Scientist: The target is a SEC7 domain-containing protein from Bilateria: MGSDHFNTKPKRGITFLQENDILQKPLNYDELALFLRENPRLEKRMIGEYISDRENTDVLTAFVRQFNFVGVPIDEALRVYLEAFRLPGEAPLIQRIIEHFAEHWYTSNQSPFVDVDAAFTLAYAILMLNTDQHNPNSKRQNAPMRMEDFKKNLSG

The starting design is a 92-residue minibinder: SRIKKIAEKIRELGEEYGIDEKEYEEYAKILVKQIRKGVEKNPEQALEILLFAIKSFKNPEKVEAVFLEILKEIGSEKADKLAEELKALFSQ

Predicted structure:
Amino acid sequence: MGSDHFNTKPKRGITFLQENDILQKPLNYDELALFLRENPRLEKRMIGEYISDRENTDVLTAFVRQFNFVGVPIDEALRVYLEAFRLPGEAPLIQRIIEHFAEHWYTSNQSPFVDVDAAFTLAYAILMLNTDQHNPNSKRQNAPMRMEDFKKNLSG
Amino acid sequence: SRIKKIAEKIRELGEEYGIDEKEYEEYAKILVKQIRKGVEKNPEQALEILLFAIKSFKNPEKVEAVFLEILKEIGSEKADKLAEELKALFSQ
Repeated sequence: MGSDHFNTKPKRGITFLQENDILQKPLNYDELALFLRENPRLEKRMIGEYISDRENTDVLTAFVRQFNFVGVPIDEALRVYLEAFRLPGEAPLIQRIIEHFAEHWYTSNQSPFVDVDAAFTLAYAILMLNTDQHNPNSKRQNAPMRMEDFKKNLSG
Repeated sequence: SRIKKIAEKIRELGEEYGIDEKEYEEYAKILVKQIRKGVEKNPEQALEILLFAIKSFKNPEKVEAVFLEILKEIGSEKADKLAEELKALFSQ
């Protein structure tokens, strides 16, 4: 019932859930982020539309923080993140969504690059240049991308 | 026109063919901007980031082609040197 309202018009759906005491008044961003993350009846397109709206940036921030990226390689982390919703097609919206991802991943993994822009560049490149939806699984548990790991692979 | 070439290569790699060509040009502009920034700050790390990205895909030759076009668009001495290093490392 609440999921059907959200899938029709997210803002009305959230108001409906608050009126029925399922979500808090005033809106709690962490509570809403968890609802979006864990409710299988929500359409991924509607989740994507909602979190990509600039009015809902606080929800996007809370949504990204629901993910545990500690020790997760950036390509696997991106895959898990993007499975949770459908990306919009508009470049500025995509950029903002990936910026939030990259910042959270970067800080979760002890800042493994010169700065967060390097993490954004890699995440954006992975997204835009994807030629296969079946991304190879990473076996690295605790290895943020490091220059020395790359050098070993290059010389091989 | 080079931005358009980069956008076309990105679209060829992408899975979503219904996206407006204008959006692919914006994707290309964003990628060029970020790689230029990386090349200026730390060209050695920029090279390693590009190589890692190439190795993350099933079609590394196509991904390398995108990055070579981006480095040509940047056009600086650092970008040109990095393009030669990238080609050398990937040619066997």

How does it sit?

Colleague: Its second and third helices cover a largely hydrophobic target surface running from Phe120 to Leu129. Binder Tyr27 reaches target Ile94 and Met128, while binder Lys37, Lys41 and Lys58 form salt bridges with target Asp117, Asp115 and Asp132. Nothing here has been made or assayed, so every structure and outcome is a prediction.

Scientist: What does Glu16 to Asp do? That binder loop residue has no steady target contact.

Colleague: It is predicted to be harmful, and the mutant cannot be placed reliably. Contacts don't explain why.

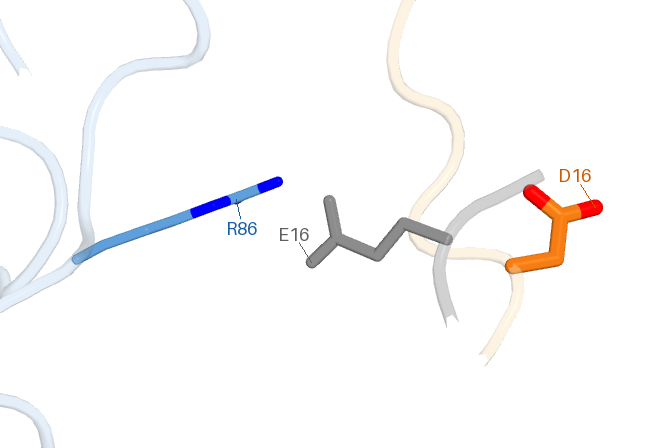
Glu16 to Asp near target Arg86, with the old side chain gray, the new one orange and target residues blue. The close-ups each come from a single predicted structure, whose polar contacts are dashed; the text follows the consensus of the predictions, so the two can differ.

Scientist: And Gln45 to Met with Val66 to Gln? Gln45 touches target Phe113 and hydrogen-bonds to Val114's backbone; Val66 meets target Leu129.

Colleague: The modelled interaction gets much weaker, and the pose is uncertain. Methionine may forfeit the hydrogen bond, or glutamine may be too polar beside leucine.

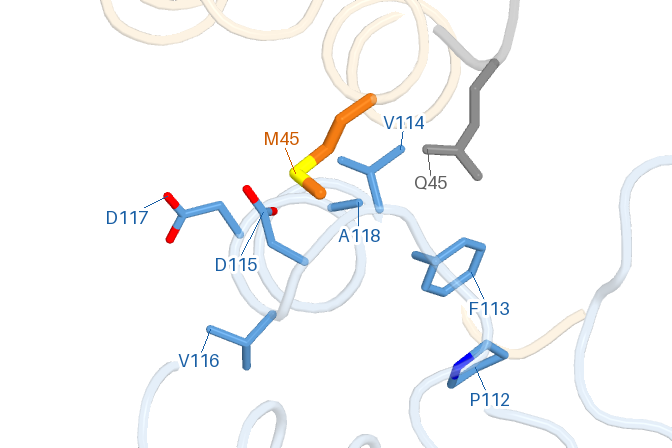
Gln45 to Met, overlaid on the earlier pose, near target Phe113 and Val114.

Scientist: What about Ile49 to Leu with Phe67 to Tyr? Ile49 rests on target Ala118 and Leu122, Phe67 on target Ala125 and Leu129.

Colleague: That is a poorer predicted binder, with no dependable pose. These hydrophobic spots may resist a different branching or an added hydroxyl.

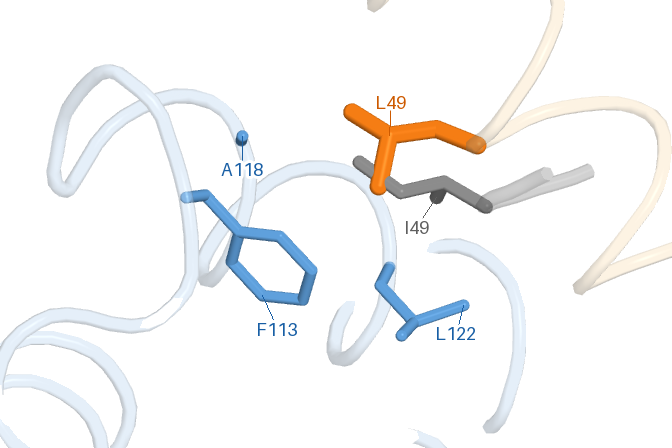
Ile49 to Leu near target Phe113, Ala118 and Leu122.

Scientist: Suppose we change Lys58 to Asn, at the salt bridge with target Asp132?

Colleague: The modelled interface improves greatly, making this the best design so far. Asn58 hydrogen-bonds to target Asp132 and the backbone of Ser138. A short amide may fit this polar loop better than a flexible lysine does here.

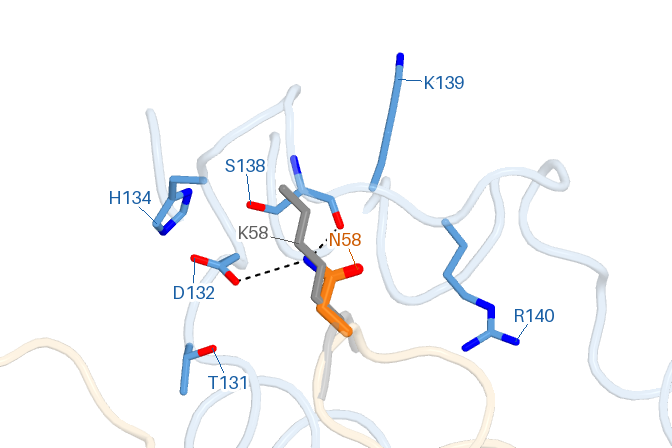
Lys58 to Asn near target Asp132 and Ser138.

Scientist: On that design, consider Ile10 to Leu, Glu23 to Phe, Glu26 to Asp and Ile35 to Thr. Ile10 touches target Met128, the glutamates lie along target Gly89 to Ala91, and Ile35 grazes target Thr121.

Colleague: The mutant is far inferior by the score, and its placement is unclear. Losing Glu23's hydrogen bond to the target Ala91 backbone could matter, but no mutation is isolated.

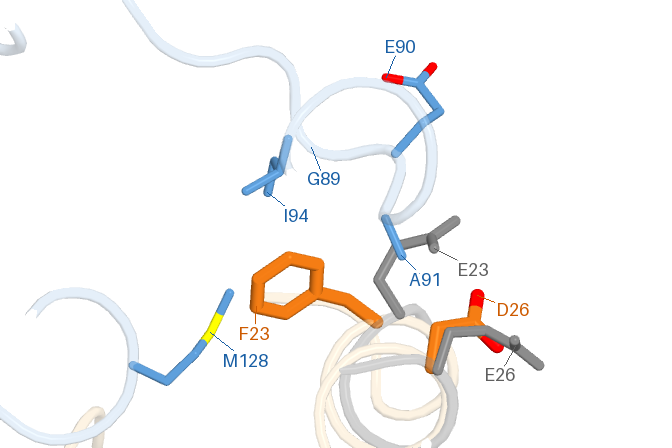
Glu23 to Phe and Glu26 to Asp, overlaid on the earlier pose, near target Gly89, Glu90 and Ala91.

Scientist: How about Gln34 to Ile? The glutamine lies against target Phe120 and Thr121.

Colleague: It is predicted to be very harmful, leaving no trustworthy pose. A branched, nonpolar side chain may fit badly where glutamine can bend.

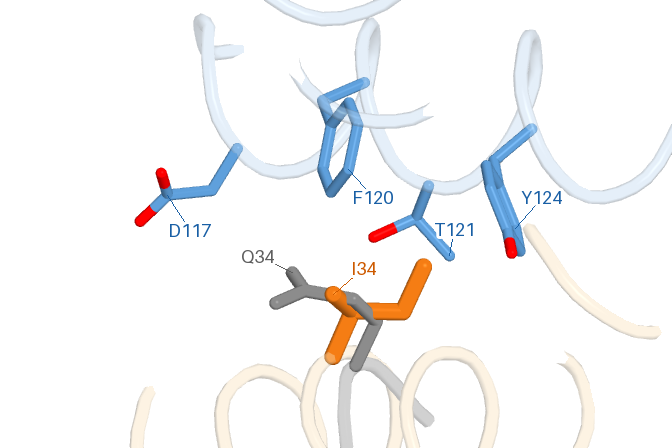
Gln34 to Ile near target Phe120 and Thr121.

Scientist: What of Gly38 to Leu with Glu48 to Asp? Gly38 has no lasting contact; Glu48 touches target Leu154 and forms a salt bridge with Lys151.

Colleague: The modelled interaction gets stronger, and both are carried forward. The pose shifts: Leu38 covers target Asp117, Ala118 and Thr121, while Asp48 meets target Phe150 without the salt bridge. Leucine plausibly fills a gap, though the credit cannot be divided.

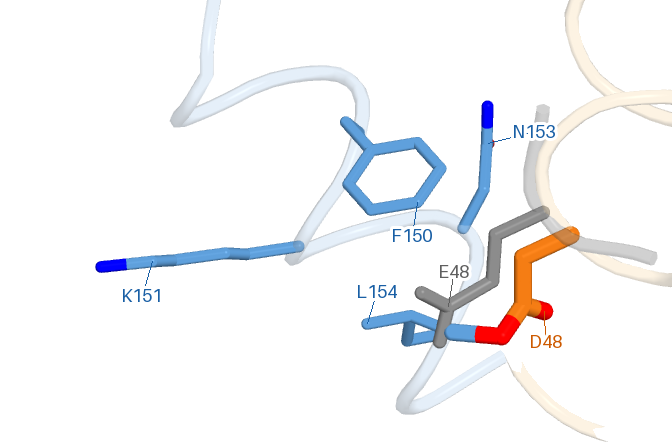
Glu48 to Asp near target Phe150, Lys151 and Leu154.

Scientist: And Asn58 to Lys in this setting? The asparagine's backbone now hydrogen-bonds to target Asn130.

Colleague: The modelled interface deteriorates sharply. Lys58 touches target Asp132 without that bond, and binder Phe57 loses target Ala125. The binder loop probably sits less snugly.

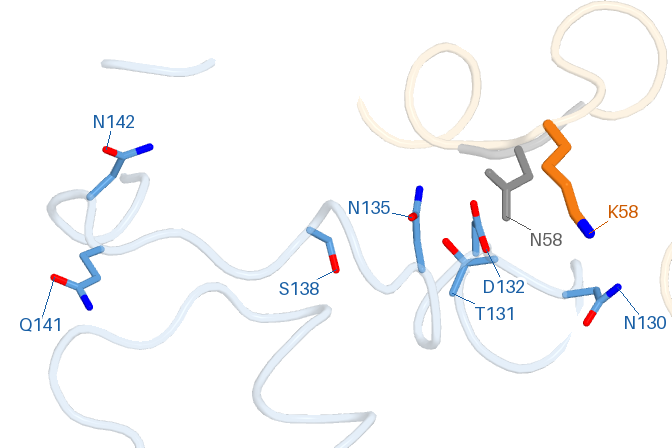
Asn58 to Lys near target Asn130 and Asp132.

Scientist: What if Asn58 to Lys comes with Glu15 to Ser, Ile19 to Phe and Leu31 to Phe? Asn58 has that same bond, Glu15 has no steady partner, Ile19 brushes target Gly89, and Leu31 touches target Tyr124 and Ala125.

Colleague: This is a better predicted binder and becomes the best design so far. Phe19 reaches target Ile94, Leu127 and Met128, and Phe31 extends to target Met128 and Leu129. Ser15's backbone bonds to target Gln133, and Lys58 keeps the backbone bond to target Asn130. The rings may cover the hydrophobic patch more fully, and lysine's cost seems to depend on its surroundings.

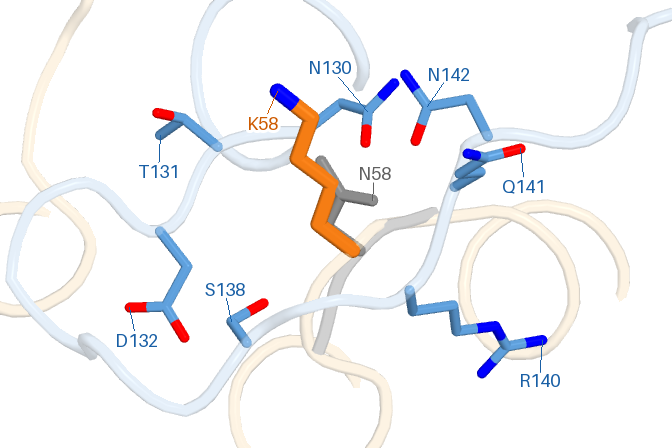
Asn58 to Lys near target Asn130, Thr131 and Asn142.

Scientist: From there, Asp20 to Thr? The aspartate touches target Gly89.

Colleague: It is inferior by the score. Thr20 makes no steady contact, binder Tyr17 loses target Leu82, and binder Phe19 loses target Leu127. Threonine may disturb the loop carrying those rings.

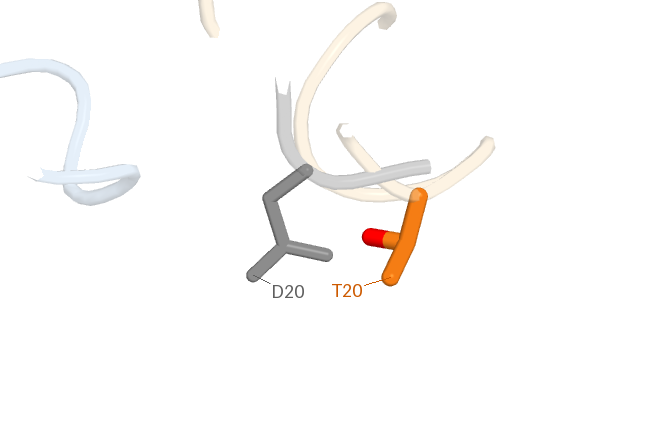
Asp20 to Thr, with the old binder overlaid on the new pose and no target residue close enough to draw.

Scientist: What about Tyr27 to Met with Val66 to Thr? Tyr27 touches target Ala91, Ile94 and Met128 and hydrogen-bonds to Gly89 and Tyr124; Val66 meets target Leu129.

Colleague: The modelled interaction gets weaker. Met27 keeps only target Met128, while Thr66 still touches target Leu129. Losing tyrosine's broad ring and hydroxyl is a likely cause, though threonine's polarity could contribute.

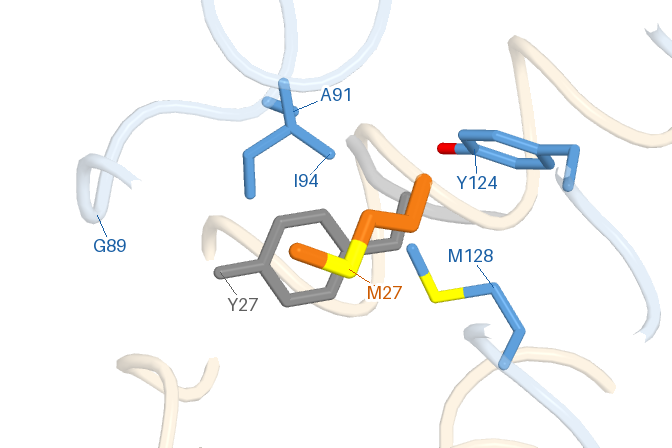
Tyr27 to Met near target Gly89, Ile94 and Met128.

Scientist: And Tyr27 to Lys, Asp48 to Glu, Ile54 to Met and Lys58 to Pro? Tyr27 sits as before, Asp48 touches target Asn153 and Leu154, Ile54 has no steady contact, and Lys58 bonds to target Asn130.

Colleague: Together they are predicted to be harmful. Lys27 keeps the hydrogen bonds but loses target Ile94. Neither Glu48 nor Met54 holds a contact, and Pro58 touches target Asn130 without bonding. Proline's lack of a backbone NH may matter, but the blame is unresolved.

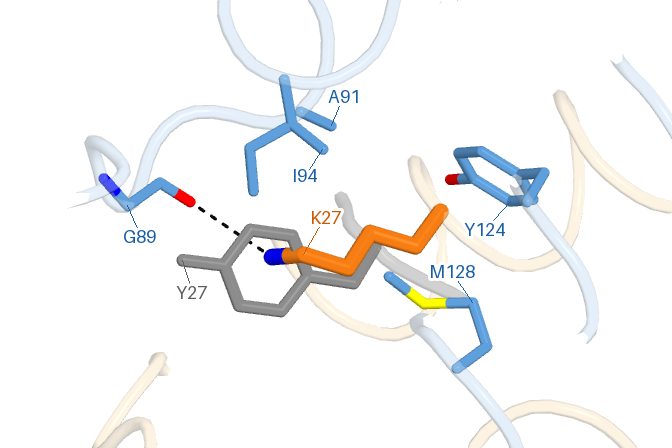
Tyr27 to Lys near target Gly89, Ile94 and Met128.

Scientist: Consider Leu13 to Lys, Phe19 to Asp, Glu23 to Asp and Tyr27 to Leu. Leu13 touches target Leu129 and Thr131 and bonds to Gln133, both rings cover target Ile94 and Met128, and Glu23 bonds to target Ala91.

Colleague: The modelled interface deteriorates. Asp19 gains a salt bridge with target Arg86 but leaves the hydrophobic patch. Lys13 and Asp23 only skim the target, and Leu27 loses the bond to target Gly89. The new charge pair apparently cannot offset these losses.

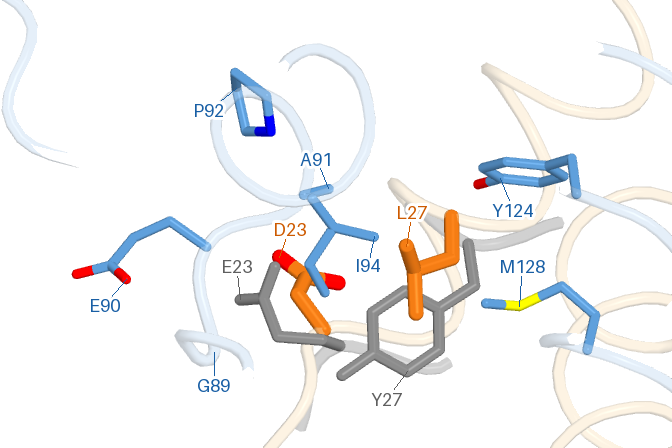
Tyr27 to Leu and Glu23 to Asp near target Gly89, Ala91 and Ile94.

Scientist: How about Glu26 to Arg with Gln45 to Glu? Glu26 grazes target Ala91; Gln45 touches target Ala118 and bonds to Val114's backbone.

Colleague: They are predicted to be harmless but no real gain, so neither is kept. Arg26 reaches target Pro92, and Glu45 preserves the bond, suggesting that polar contact matters more than charge here.

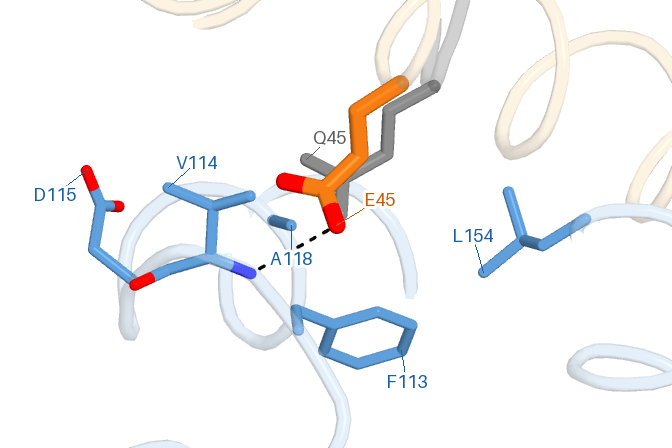
Gln45 to Glu near target Phe113, Val114 and Ala118.

Scientist: What of Leu13 to His, Gln34 to Trp, Ile35 to Tyr and Phe57 to Asn? Leu13 sits as before, Gln34 touches target Phe120, and Ile35 brushes target Thr121. Phe57 nestles among target Ala125, Ile126, Leu129, Asn130 and Met145.

Colleague: That is a much poorer predicted binder, and the pose moves. Trp34 adds target Asp117 and Tyr35 rests on target Thr121, but His13 keeps only target Leu129, and Asn57 merely bonds to that residue's backbone. Emptying Phe57's pocket is a plausible cause, though not isolated.

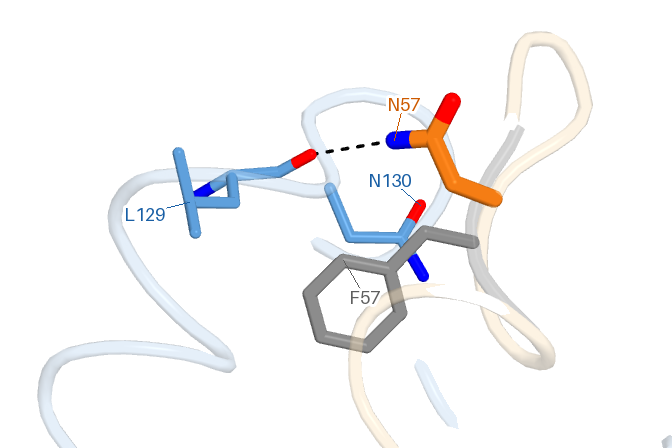
Phe57 to Asn, with the old binder overlaid on the new pose, near target Leu129 and Asn130.

Scientist: And Asp20 to Phe, beside target Gly89?

Colleague: The mutant is about level by the score and isn't kept. Phe20 touches target Gly89 and Glu90, which probably offer a ring little hydrophobic surface.

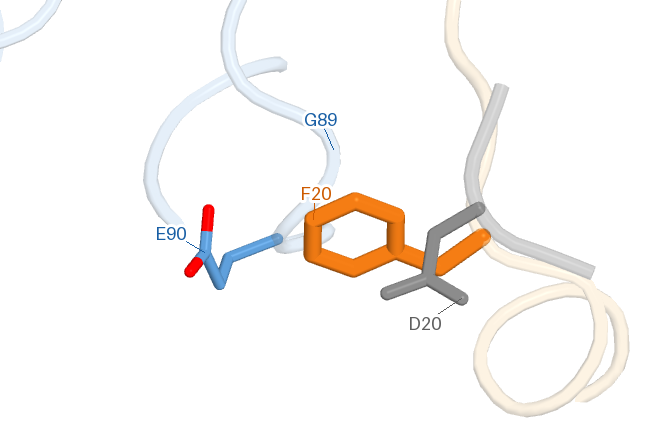
Asp20 to Phe near target Gly89 and Glu90.

Scientist: What about Leu13 to Arg with Ser56 to Glu? Leu13 still meets target Leu129, Thr131 and Gln133; Ser56 touches target Met145.

Colleague: The modelled interaction is essentially unchanged, so the best design so far stands. Glu56 only grazes target Met145. Arg13 retains contact with target Leu129 and bonds to the backbone there and at Thr131, perhaps compensating for the leucine.

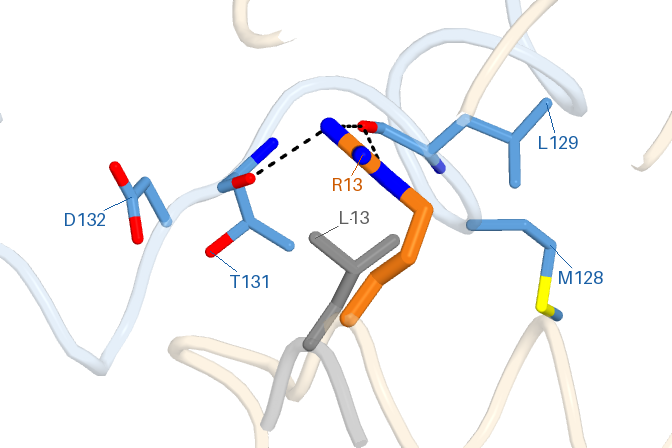
Leu13 to Arg near target Leu129 and Thr131.

Scientist: And Ser56 to Gln with Pro60 to Leu? They touch target Met145 and Arg140, respectively.

Colleague: The pair is predicted to be harmful. Gln56 makes a backbone bond with target Asn135, which Leu60 brushes. However, binder Phe57 loses target Met145 and binder Lys58 its bond to target Asn130. Proline may help hold that loop in shape.

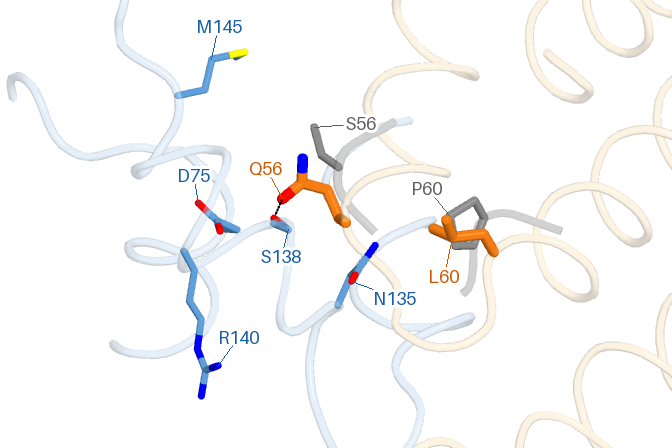
Ser56 to Gln and Pro60 to Leu near target Asn135, Arg140 and Met145.

Scientist: Which design is best overall?

Colleague: The one carrying Glu15 to Ser, Ile19 to Phe, Leu31 to Phe, Gly38 to Leu and Glu48 to Asp, with position 58 back at lysine. It is a far better predicted binder than the start, with a confidently modelled interface: SRIKKIAEKIRELGSEYGFDEKEYEEYAKIFVKQIRKLVEKNPEQALDILLFAIKSFKNPEKVEAVFLEILKEIGSEKADKLAEELKALFSQ

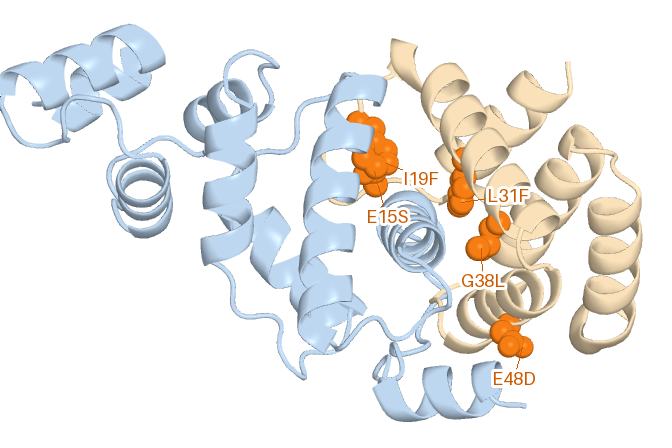
The final complex, with the target pale blue, the binder pale orange and side chains differing from the start as orange spheres.

Scientist: So what does this target want from a binder?

Colleague: The predictions favor broad hydrophobic coverage, though much of the evidence comes from grouped mutations. Binder Phe19, Tyr27 and Phe31 surround target Met128, binder Phe57 fills the pocket by target Ile126 and Met145, and binder Leu38 covers target Ala118 and Thr121. Binder Val63, Val66 and Phe67 enclose target Leu129.

At the edges, they favor glutamine at binder position 34, glutamine or glutamate at 45, and a backbone bond from position 58 to target Asn130. They disfavor isoleucine at 34, threonine at 20, and combinations that replace the central rings or Pro60. A salt bridge alone is no guarantee of a better predicted binder.